The binder covers a surface of the Blumeria protein BgtE-5665 that is built mostly from strands and edged by loops, with aromatic and charged side chains lying close together. The binder is a nanobody of 121 residues, numbered sequentially along the chain rather than by an antibody scheme.

Target sequence: MKTFQIASIVAVLSFLKPIVAKKLFYCGPAEVSVEHVDSVAKYLWTHKIWTYQSDHEGAFPHYYGESDYGELRKFPLLPSGFVWTFGSFNHYVVSNEKGDYIKLYYVGTDGTVECDIPRD

Starting nanobody: QVQLVESGGGLVQAGDSLRLSCAASGLTFSNSEMGWFRQAPGREREFVASISSDGSKTYGTDSVKGRFAISRDNAKNTMYLQMNSLKPEDTAVYYCAAAENVDGGDYPFYWGQGTQVTVSS

Folding the sequences together gives this model.
Amino acid sequence: MKTFQIASIVAVLSFLKPIVAKKLFYCGPAEVSVEHVDSVAKYLWTHKIWTYQSDHEGAFPHYYGESDYGELRKFPLLPSGFVWTFGSFNHYVVSNEKGDYIKLYYVGTDGTVECDIPRD
Amino acid sequence: QVQLVESGGGLVQAGDSLRLSCAASGLTFSNSEMGWFRQAPGREREFVASISSDGSKTYGTDSVKGRFAISRDNAKNTMYLQMNSLKPEDTAVYYCAAAENVDGGDYPFYWGQGTQVTVSS
């Protein structure tokens, strides 16, 4: 039974080529997926400003600034890979609508640090 | 202690104007994005308008565009909502909100107590 299930899982993964391997990197104390960063960067533009909200917490995305890449907005990122819905966070993504400006920040005890997202 | 205190609500006729104010204390106002939400009876709270910390960027929900104008005076720690051409469907409790940009992990978001706006037909 276990051996059959293992073989079935391997066969399914073989049929799903090419599967993009998770690319992980450290941002502050947490390990973060590049795929997750890019997913959050895109996700935040599926909501109008301040319209993603909880009963007790903030409303996102927030305006961040203007750039040569257009308007920038900010949204929390959870290193776990889940989409933020409420509560504390120590990471956030900043992106433009086109998706060709994406930054990741860590808020530490000594201030905010921009993390290097591996791209190659 | 952060306090957001709304004022300027009341009972008006369709077509009238009102100006709401939100006086803020206990936060760094010039580092805060400010906004207005509203909640009509039996409905979820909805976004109305927001304004960036330096006032350079504003947003408004489609149903109020061209009628409502958000502004702020950072010297007075006060945000405003000018509401023109009011309609009965604008009847709601209006809430001031603030998103303070504070280093240190949490992203504080604050709500006022609300002010009632009632627009009679």
């Amino acid at each position: 039974m276990k051996t059959f299930q293992i073989a079935s899982i391997v066969a399914v993964l073989s049929f799903l080529k090419p599967i993009v391997a998770k690319k992980l990197f450290y941002c502050g104390p947490a390990e973060v997926s590049v795929e997750h960063v890019d997913s959050v960067a895109k996700y935040l533009w599926t909501h109008k400003i301040w319209t993603y909200q909880s009963d007790h917490e903030g409303a996102f995305p927030h305006y961040y600034g203007e750039s040569d890449y257009g308007e920038l907005r900010k949204f929390p990122l959870l290193p776990s890979g889940f989409v933020w819905t409420f509560g504390s966070f120590n990471h956030y993504v900043v992106s433009n609508e086109k998706g060709d400006y994406i930054k990741l920040y860590y808020v530490g005890t000594d201030g905010t640090v921009e993390c290097d997202i591996p791209r190659d | 202690q952060v306090q957001l205190v709304e004022s300027g609500g009341g009972l008006v006729q369709a077509g009238d104007s009102l100006r709401l104010s939100c006086a803020a204390s206990g936060l760094t106002f010039s580092n805060s994005e400010m906004g207005w939400f509203r909640q009509a009876p039996g409905r979820e709270r909805e976004f109305v308008a927001s304004i960036s910390s330096d006032g350079s960027k504003t947003y408004g929900t489609d149903s109020v565009k061209g009628r409502f104008a958000i502004s702020r005076d950072n010297a007075k720690n006060t945000m405003y909502l000018q509401m023109n051409s009011l309609k009965p469907e604008d009847t709601a409790v209006y809430y001031c909100a603030a998103a303070e940009n504070v280093d240190g992990g949490d992203y504080p978001f604050y709500w006022g107590q609300g002010t009632q706006v009632t627009v009679s037909s």

Every interface here is a computed model, and every effect on binding is predicted from such models, not measured.

At the start, the nanobody's Glu33, Phe37, Phe47, Ser50, Ala99 and Phe109 surround target Trp50. CDR2 meets target Tyr63, Glu66 and Glu71, while CDR3 reaches across to target Lys74 and Phe89. Each round makes substitutions in the incumbent, the best design so far, and is judged against it.

Round 1 makes G104V in CDR3, where the glycine only grazes target Val107 and Gly108. The substitution is predicted to diminish binding and is dropped. Valine does no more than brush target Val107, while framework residues Phe37 and Phe47 lose contact with target Gln53 and Ile49, respectively. The branched side chain may shift the nanobody's seating without offering anything in return.

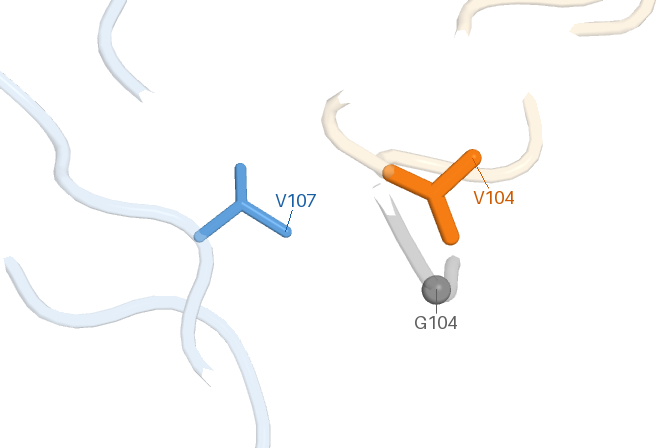
G104V beside target Val107, with the old residue in gray, the new side chain in orange and the target in blue. Each close-up shows one of several predicted models, with close polar atoms joined by dashes; the discussion ignores those that don't recur across predictions.

Round 2 pairs A99M with Y107S in CDR3. Ala99 rests against target Trp50, and Tyr107 against target Lys74 and Phe89. The result is a far better predicted binder and becomes the incumbent. Met99 keeps target Trp50 and extends to target Gly58, Ala59 and His62. Ser107 forms main-chain hydrogen bonds with the backbone of target Glu57 and Gly58, and the backbone of Gly105 bonds to target Lys74. Methionine plausibly fills spare room while serine lets the loop settle closer, but neither substitution can be credited alone.

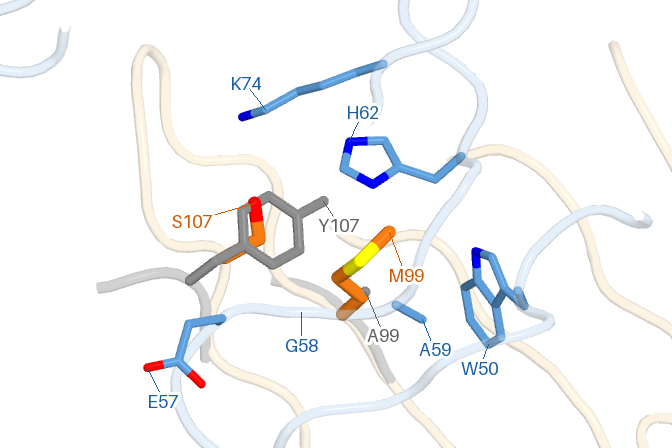
A99M and Y107S with target Trp50, Glu57, Gly58, Ala59, His62 and Lys74.

Round 3 tries Y59L in CDR2. The tyrosine lies against target Ile49 and hydrogen-bonds to target Glu71. By the model, the variant is far less likely to bind, so Tyr59 stays. No reliable binding arrangement emerges. Leucine has neither the ring nor the hydroxyl, which probably matters at a spot that is part hydrophobic and part acidic.

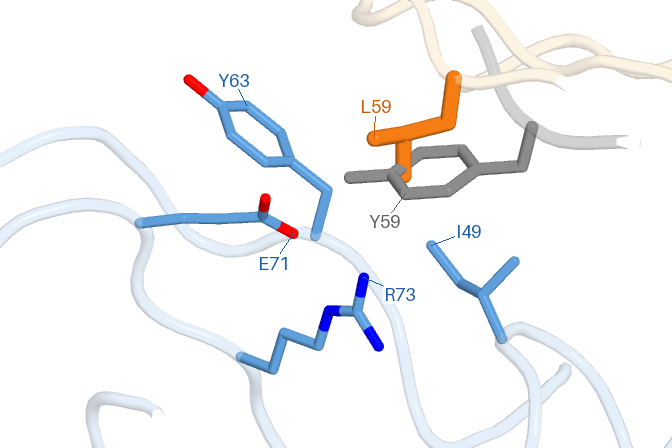
Y59L with target Ile49, Tyr63, Glu71 and Arg73.

In round 4, K57W replaces a CDR2 lysine that leans on target Tyr63 and forms salt bridges with target Glu66 and Glu71. This is computed to be strongly unfavorable, and the lysine is kept. The variant cannot be placed with confidence. A likely reason is that tryptophan brings rigid bulk and no positive charge to an acidic patch.

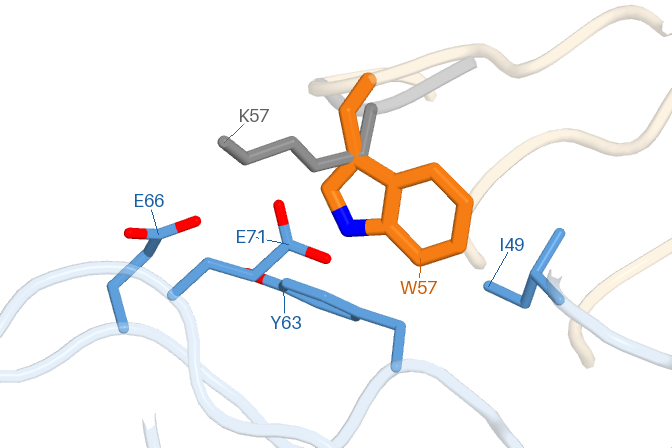
K57W with target Ile49, Tyr63, Glu66 and Glu71.

Round 5 makes F109A in CDR3. Phe109 touches target Trp50, Gln53, Asp55, Gly58 and Ala59, and shares a backbone hydrogen bond with that aspartate. The substitution is predicted to diminish binding greatly and is discarded. The model finds no convincing complex, perhaps because a methyl group leaves most of the ring's space empty.

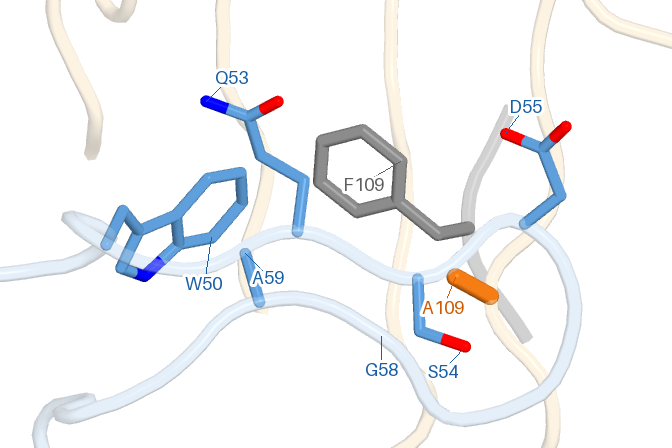
F109A with target Trp50, Gln53, Asp55, Gly58 and Ala59.

Round 6 reverses a CDR3 charge with D106K. The aspartate makes only glancing contact with target His56 and Glu57. The change is predicted to boost binding and is carried forward. Lys106 forms a salt bridge with target Glu57, lies against target Phe89 and hydrogen-bonds to that residue's backbone. Replacing a like charge near the glutamate with an opposite one, on a longer side chain, probably explains the gain.

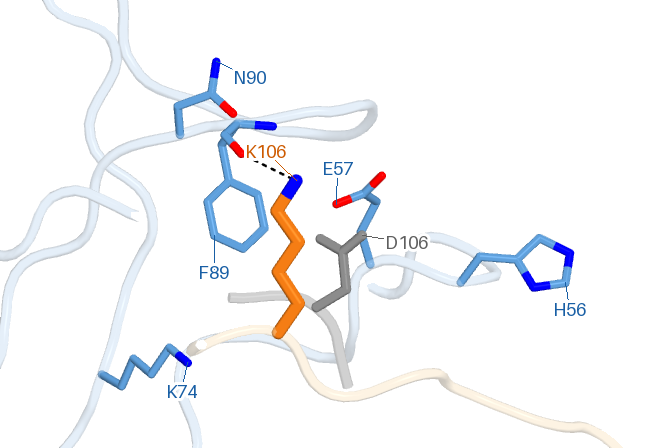
D106K with target His56, Glu57, Lys74 and Phe89.

Round 7 combines K57S, K106D and F109Q. Lys57 engages target Tyr63, Glu66 and Glu71, Lys106 engages target Glu57 and Phe89, and Phe109 sits among target Trp50, Gln53, Gly58 and Ala59. This is a far poorer predicted binder, and the incumbent stands. Its position on the target is uncertain. Losing both lysines near glutamates and making a hydrophobic contact polar could all contribute.

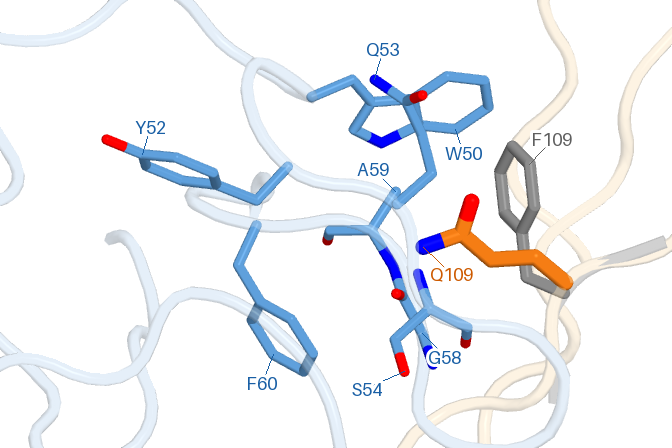
F109Q with target Trp50, Gln53, Gly58 and Ala59.

Round 8 brings G35E in CDR1 together with F109Y. Gly35 is just within reach of target Trp50, while Phe109 contacts target Trp50, Gln53, Gly58 and Ala59. The pair is computed to be highly unfavorable and is not kept. No dependable structure results. Either a carboxylate near the tryptophan or an added hydroxyl on the ring might be hard to accommodate.

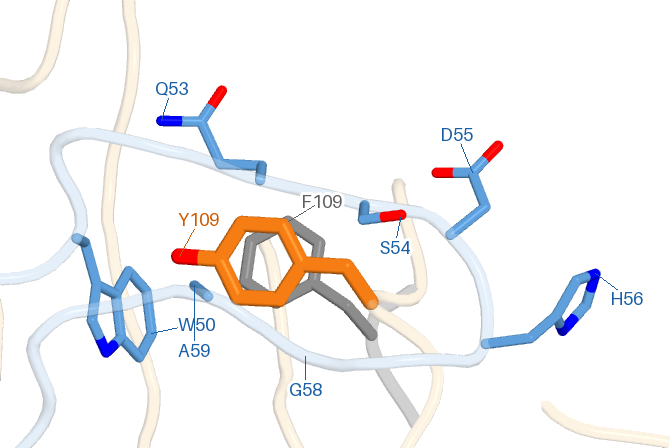
F109Y with target Trp50, Gln53, Asp55, Gly58 and Ala59.

Round 9 tests F109L alone, replacing the same ring between target Trp50, Gln53, Gly58 and Ala59. The model rates the variant much less likely to bind, and the incumbent is unchanged. Leucine touches target Gln53, Asp55, Gly58 and Ala59 and makes a backbone hydrogen bond with the aspartate, but misses target Trp50. The nanobody's Trp111 also loses contact with target Gln53. Thinner packing may be the cost in this setting.

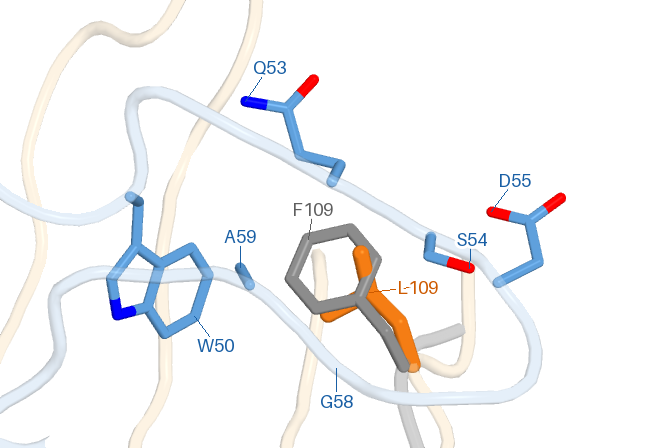
F109L with target Trp50, Gln53, Asp55, Gly58 and Ala59.

Round 10 makes P108A at a CDR3 proline that skims target His56. Predicted binding is essentially unchanged, so the incumbent remains. Alanine lightly touches target Asp55 instead, suggesting that neither side chain contributes much directly.

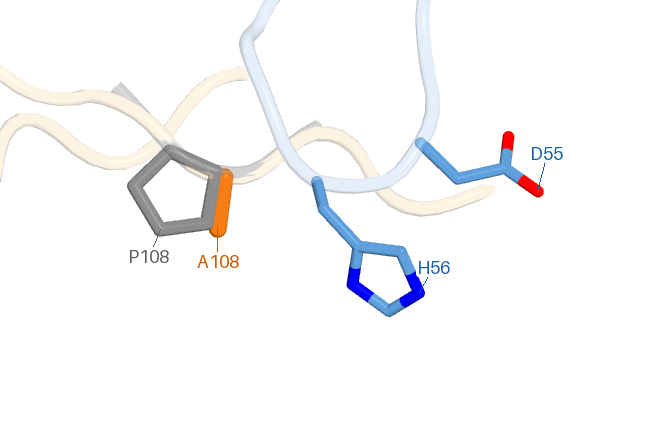
P108A with target Asp55 and His56.

Round 11 tries G104L, with the glycine now at the fringe of target Val107 and Thr112. The substitution is computed to be about neutral and is not adopted. Leucine merely brushes target Thr112, so its bulk seems to find little to pack against. Unlike valine, it does not branch next to the backbone, which may make it easier for the loop to tolerate.

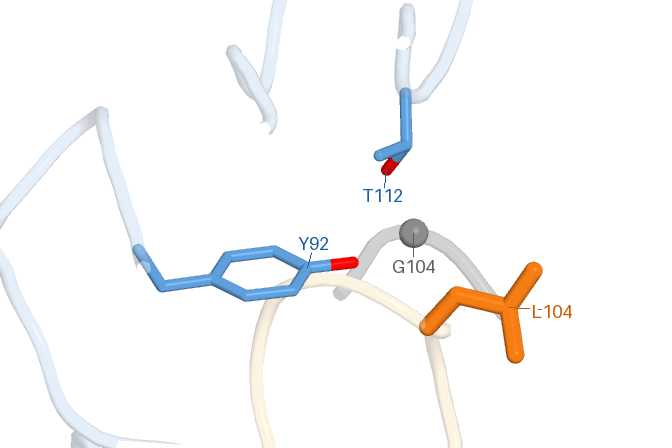
G104L with target Tyr92 and Thr112.

Round 12 alters CDR3 with G104F, S107L and P108T. Gly104 grazes target Val107 and Thr112, Ser107 shares a backbone hydrogen bond with target Gly58, and Pro108 skims target His56. Together the substitutions are predicted to diminish binding sharply, and none is kept. Phe104 meets target Gly111 and bonds through its backbone to target Thr112, Leu107 lies against target Phe60 and Lys74, and Thr108 has no consistent partner. The bond to target Gly58 disappears, as does the hold of Lys106 on target Glu57 and Phe89. The loop appears to trade useful polar contacts for less valuable packing.

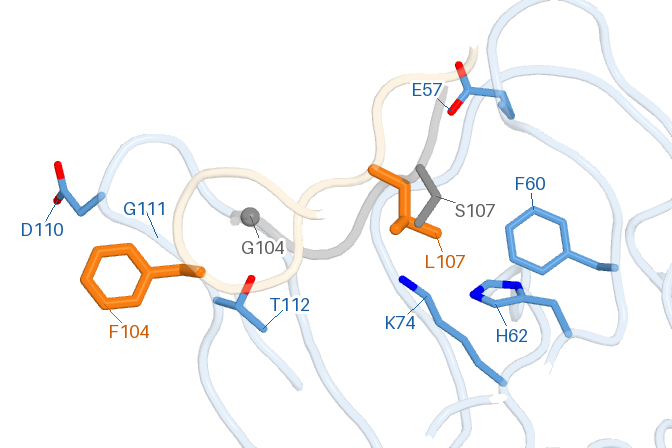
G104F and S107L with target Glu57, Phe60, Lys74, Gly111 and Thr112.

Round 13 joins Y59V to F109I. Tyr59 contacts target Ile49 and Tyr63 and hydrogen-bonds to target Glu71, while Phe109 contacts target Trp50, Gln53, Gly58 and Ala59. The variant is a much poorer predicted binder and is set aside. The model cannot settle on a placement. Both sites exchange a ring for a smaller branched side chain, and earlier single substitutions suggest that either loss could suffice.

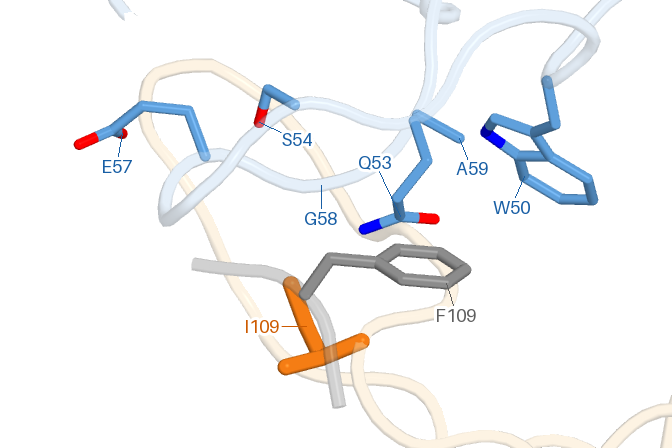
F109I with target Trp50, Gln53, Gly58 and Ala59.

Round 14 makes E33Y in CDR1 and S107R in CDR3. Glu33 rests against target Trp50, and the backbone of Ser107 bonds to target Gly58. The combination is computed to be very unfavorable, leaving the incumbent in place. There is no trustworthy complex to inspect, though either larger side chain could crowd a close approach to the target.

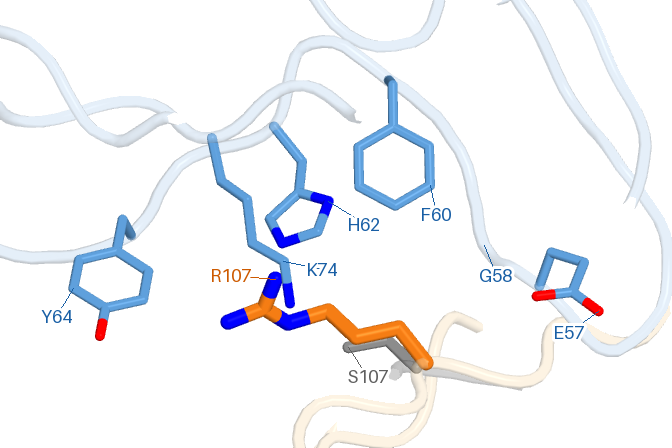
S107R with target Glu57, Gly58, Phe60, His62 and Lys74.

Round 15 combines S52A in CDR2 with P108A and F109L. Ser52 lies against target Tyr63, Pro108 skims target His56, and Phe109 contacts target Trp50, Gln53, Gly58 and Ala59. This variant is a better predicted binder and becomes the incumbent.

Ala52 keeps target Tyr63, Ala108 runs lightly along target Asp55 to Gly58, and Leu109 makes the same contacts as in round 9. Glu33 gains a hydrogen bond to target Trp50, and Ser107 gains one to the backbone of target Glu57. Lys106 now packs against target Val107 in place of target Phe89, and the salt bridges to target Glu57 and Glu66 are lost. On the same incumbent, F109L alone is strongly unfavorable in the model and P108A alone is neutral, while S52A is never isolated. Removing the proline might let the loop adjust around leucine, but the contacts do not fully explain the reversal.

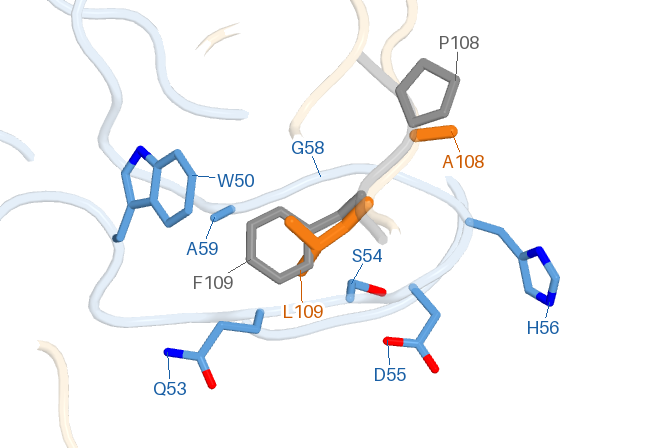
P108A and F109L with target Trp50, Gln53, Asp55, His56, Gly58 and Ala59.

Round 16 pairs E33L with A52F. Glu33 both touches and hydrogen-bonds to target Trp50, and Ala52 sits against target Tyr63. By the model, this design is far less likely to bind, and it is dropped. Its docking is unresolved. Leucine cannot supply the side-chain hydrogen bond and phenylalanine may be too large beside the tyrosine, but the effects cannot be separated.

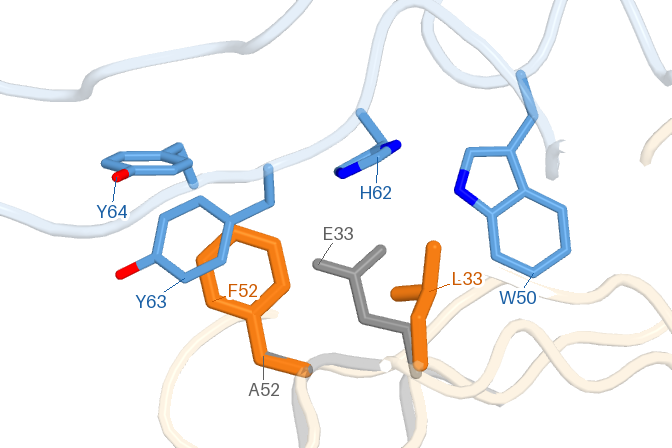
E33L and A52F with target Trp50, His62, Tyr63 and Tyr64.

Round 17 introduces E33R and G104E. Glu33 bonds to target Trp50, and the backbone of Gly104 now bonds to target Thr112. The pair is predicted to diminish binding severely, so the incumbent holds. No credible arrangement is found. Arginine cannot accept a hydrogen bond from the indole as glutamate can, and replacing the glycine may also disturb the loop.

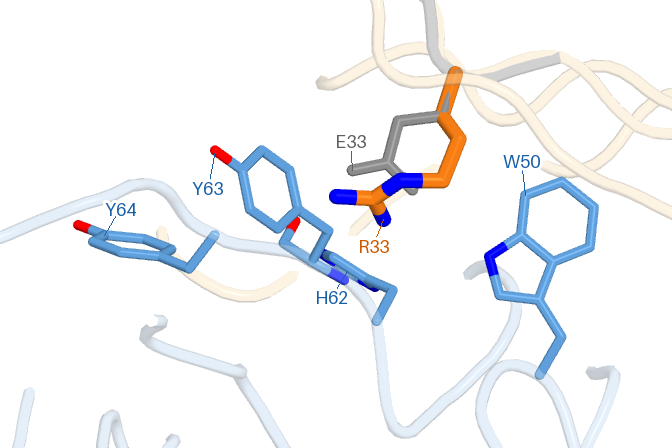
E33R with target Trp50, His62, Tyr63 and Tyr64.

Round 18 makes G104F and L109V. Gly104 bonds through its backbone to target Thr112, while Leu109 contacts target Gln53, Asp55, Gly58 and Ala59 and pairs with the aspartate's backbone. The result is a far poorer predicted binder and is not kept. Phe104 touches target Gly111, and Val109 retains only target Gly58. Hydrogen bonds from Ser107 to target Glu57 and from Trp111 to target Asp55 vanish, although framework Asp62 gains a salt bridge with target Lys48. Valine may be too short for its site, but the phenylalanine could share the blame.

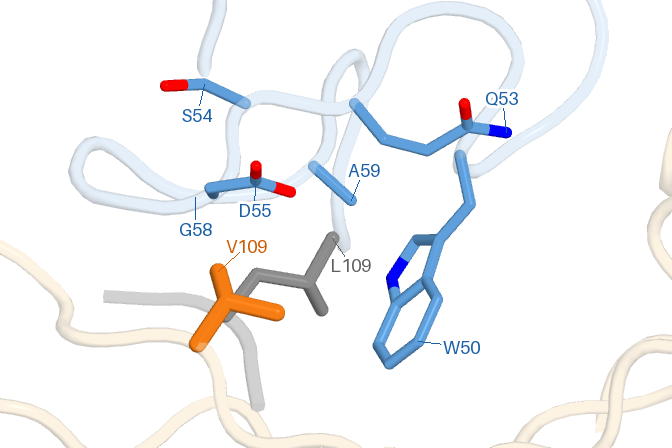
L109V with target Trp50, Gln53, Asp55, Gly58 and Ala59.

The best design overall comes from round 15 and carries S52A, A99M, D106K, Y107S, P108A and F109L. It is a far better predicted binder than the starting nanobody, and its interface is modelled with confidence.

Final nanobody: QVQLVESGGGLVQAGDSLRLSCAASGLTFSNSEMGWFRQAPGREREFVASIASDGSKTYGTDSVKGRFAISRDNAKNTMYLQMNSLKPEDTAVYYCAAMENVDGGKSALYWGQGTQVTVSS

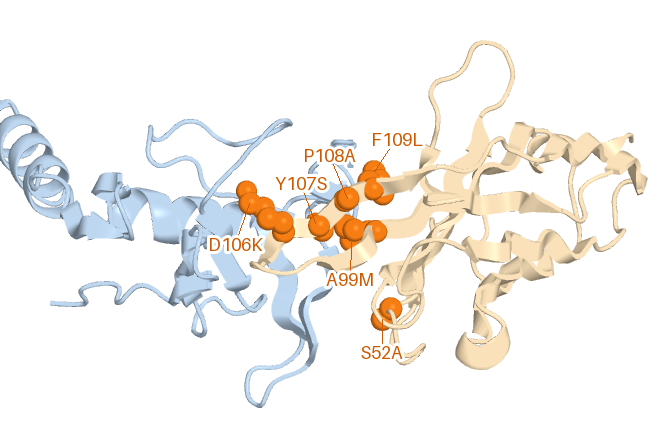
The whole final complex, with the target in pale blue, the nanobody in pale orange and the side chains that differ from the start as orange spheres.

The predictions favor a binder that encloses target Trp50. Framework Phe37 and Phe47 supply aromatic packing, Ser50 and Ala97 fit alongside, Glu33 offers a hydrogen bond, and the long, flexible Met99 reaches on to target Gly58, Ala59 and His62. Around target Tyr63 and Glu71, they favor the positive charge of Lys57, the ring and hydroxyl of Tyr59, and probably a small residue at binder position 52.

In CDR3, the favored pattern is a loop lying close enough to hydrogen-bond with the target's backbone, with lysine in preference to aspartate at 106 and a small polar serine at 107. Binder position 109 calls for a substantial hydrophobic side chain: phenylalanine, or leucine when accompanied by Ala52 and Ala108.

The predictions argue against small or polar side chains at binder position 109 and against giving up Lys57 or Tyr59. Added bulk at 104 brings no predicted gain. Replacing Glu33 and enlarging residues 35, 52 or 107 also look risky, although that evidence comes only from combined substitutions.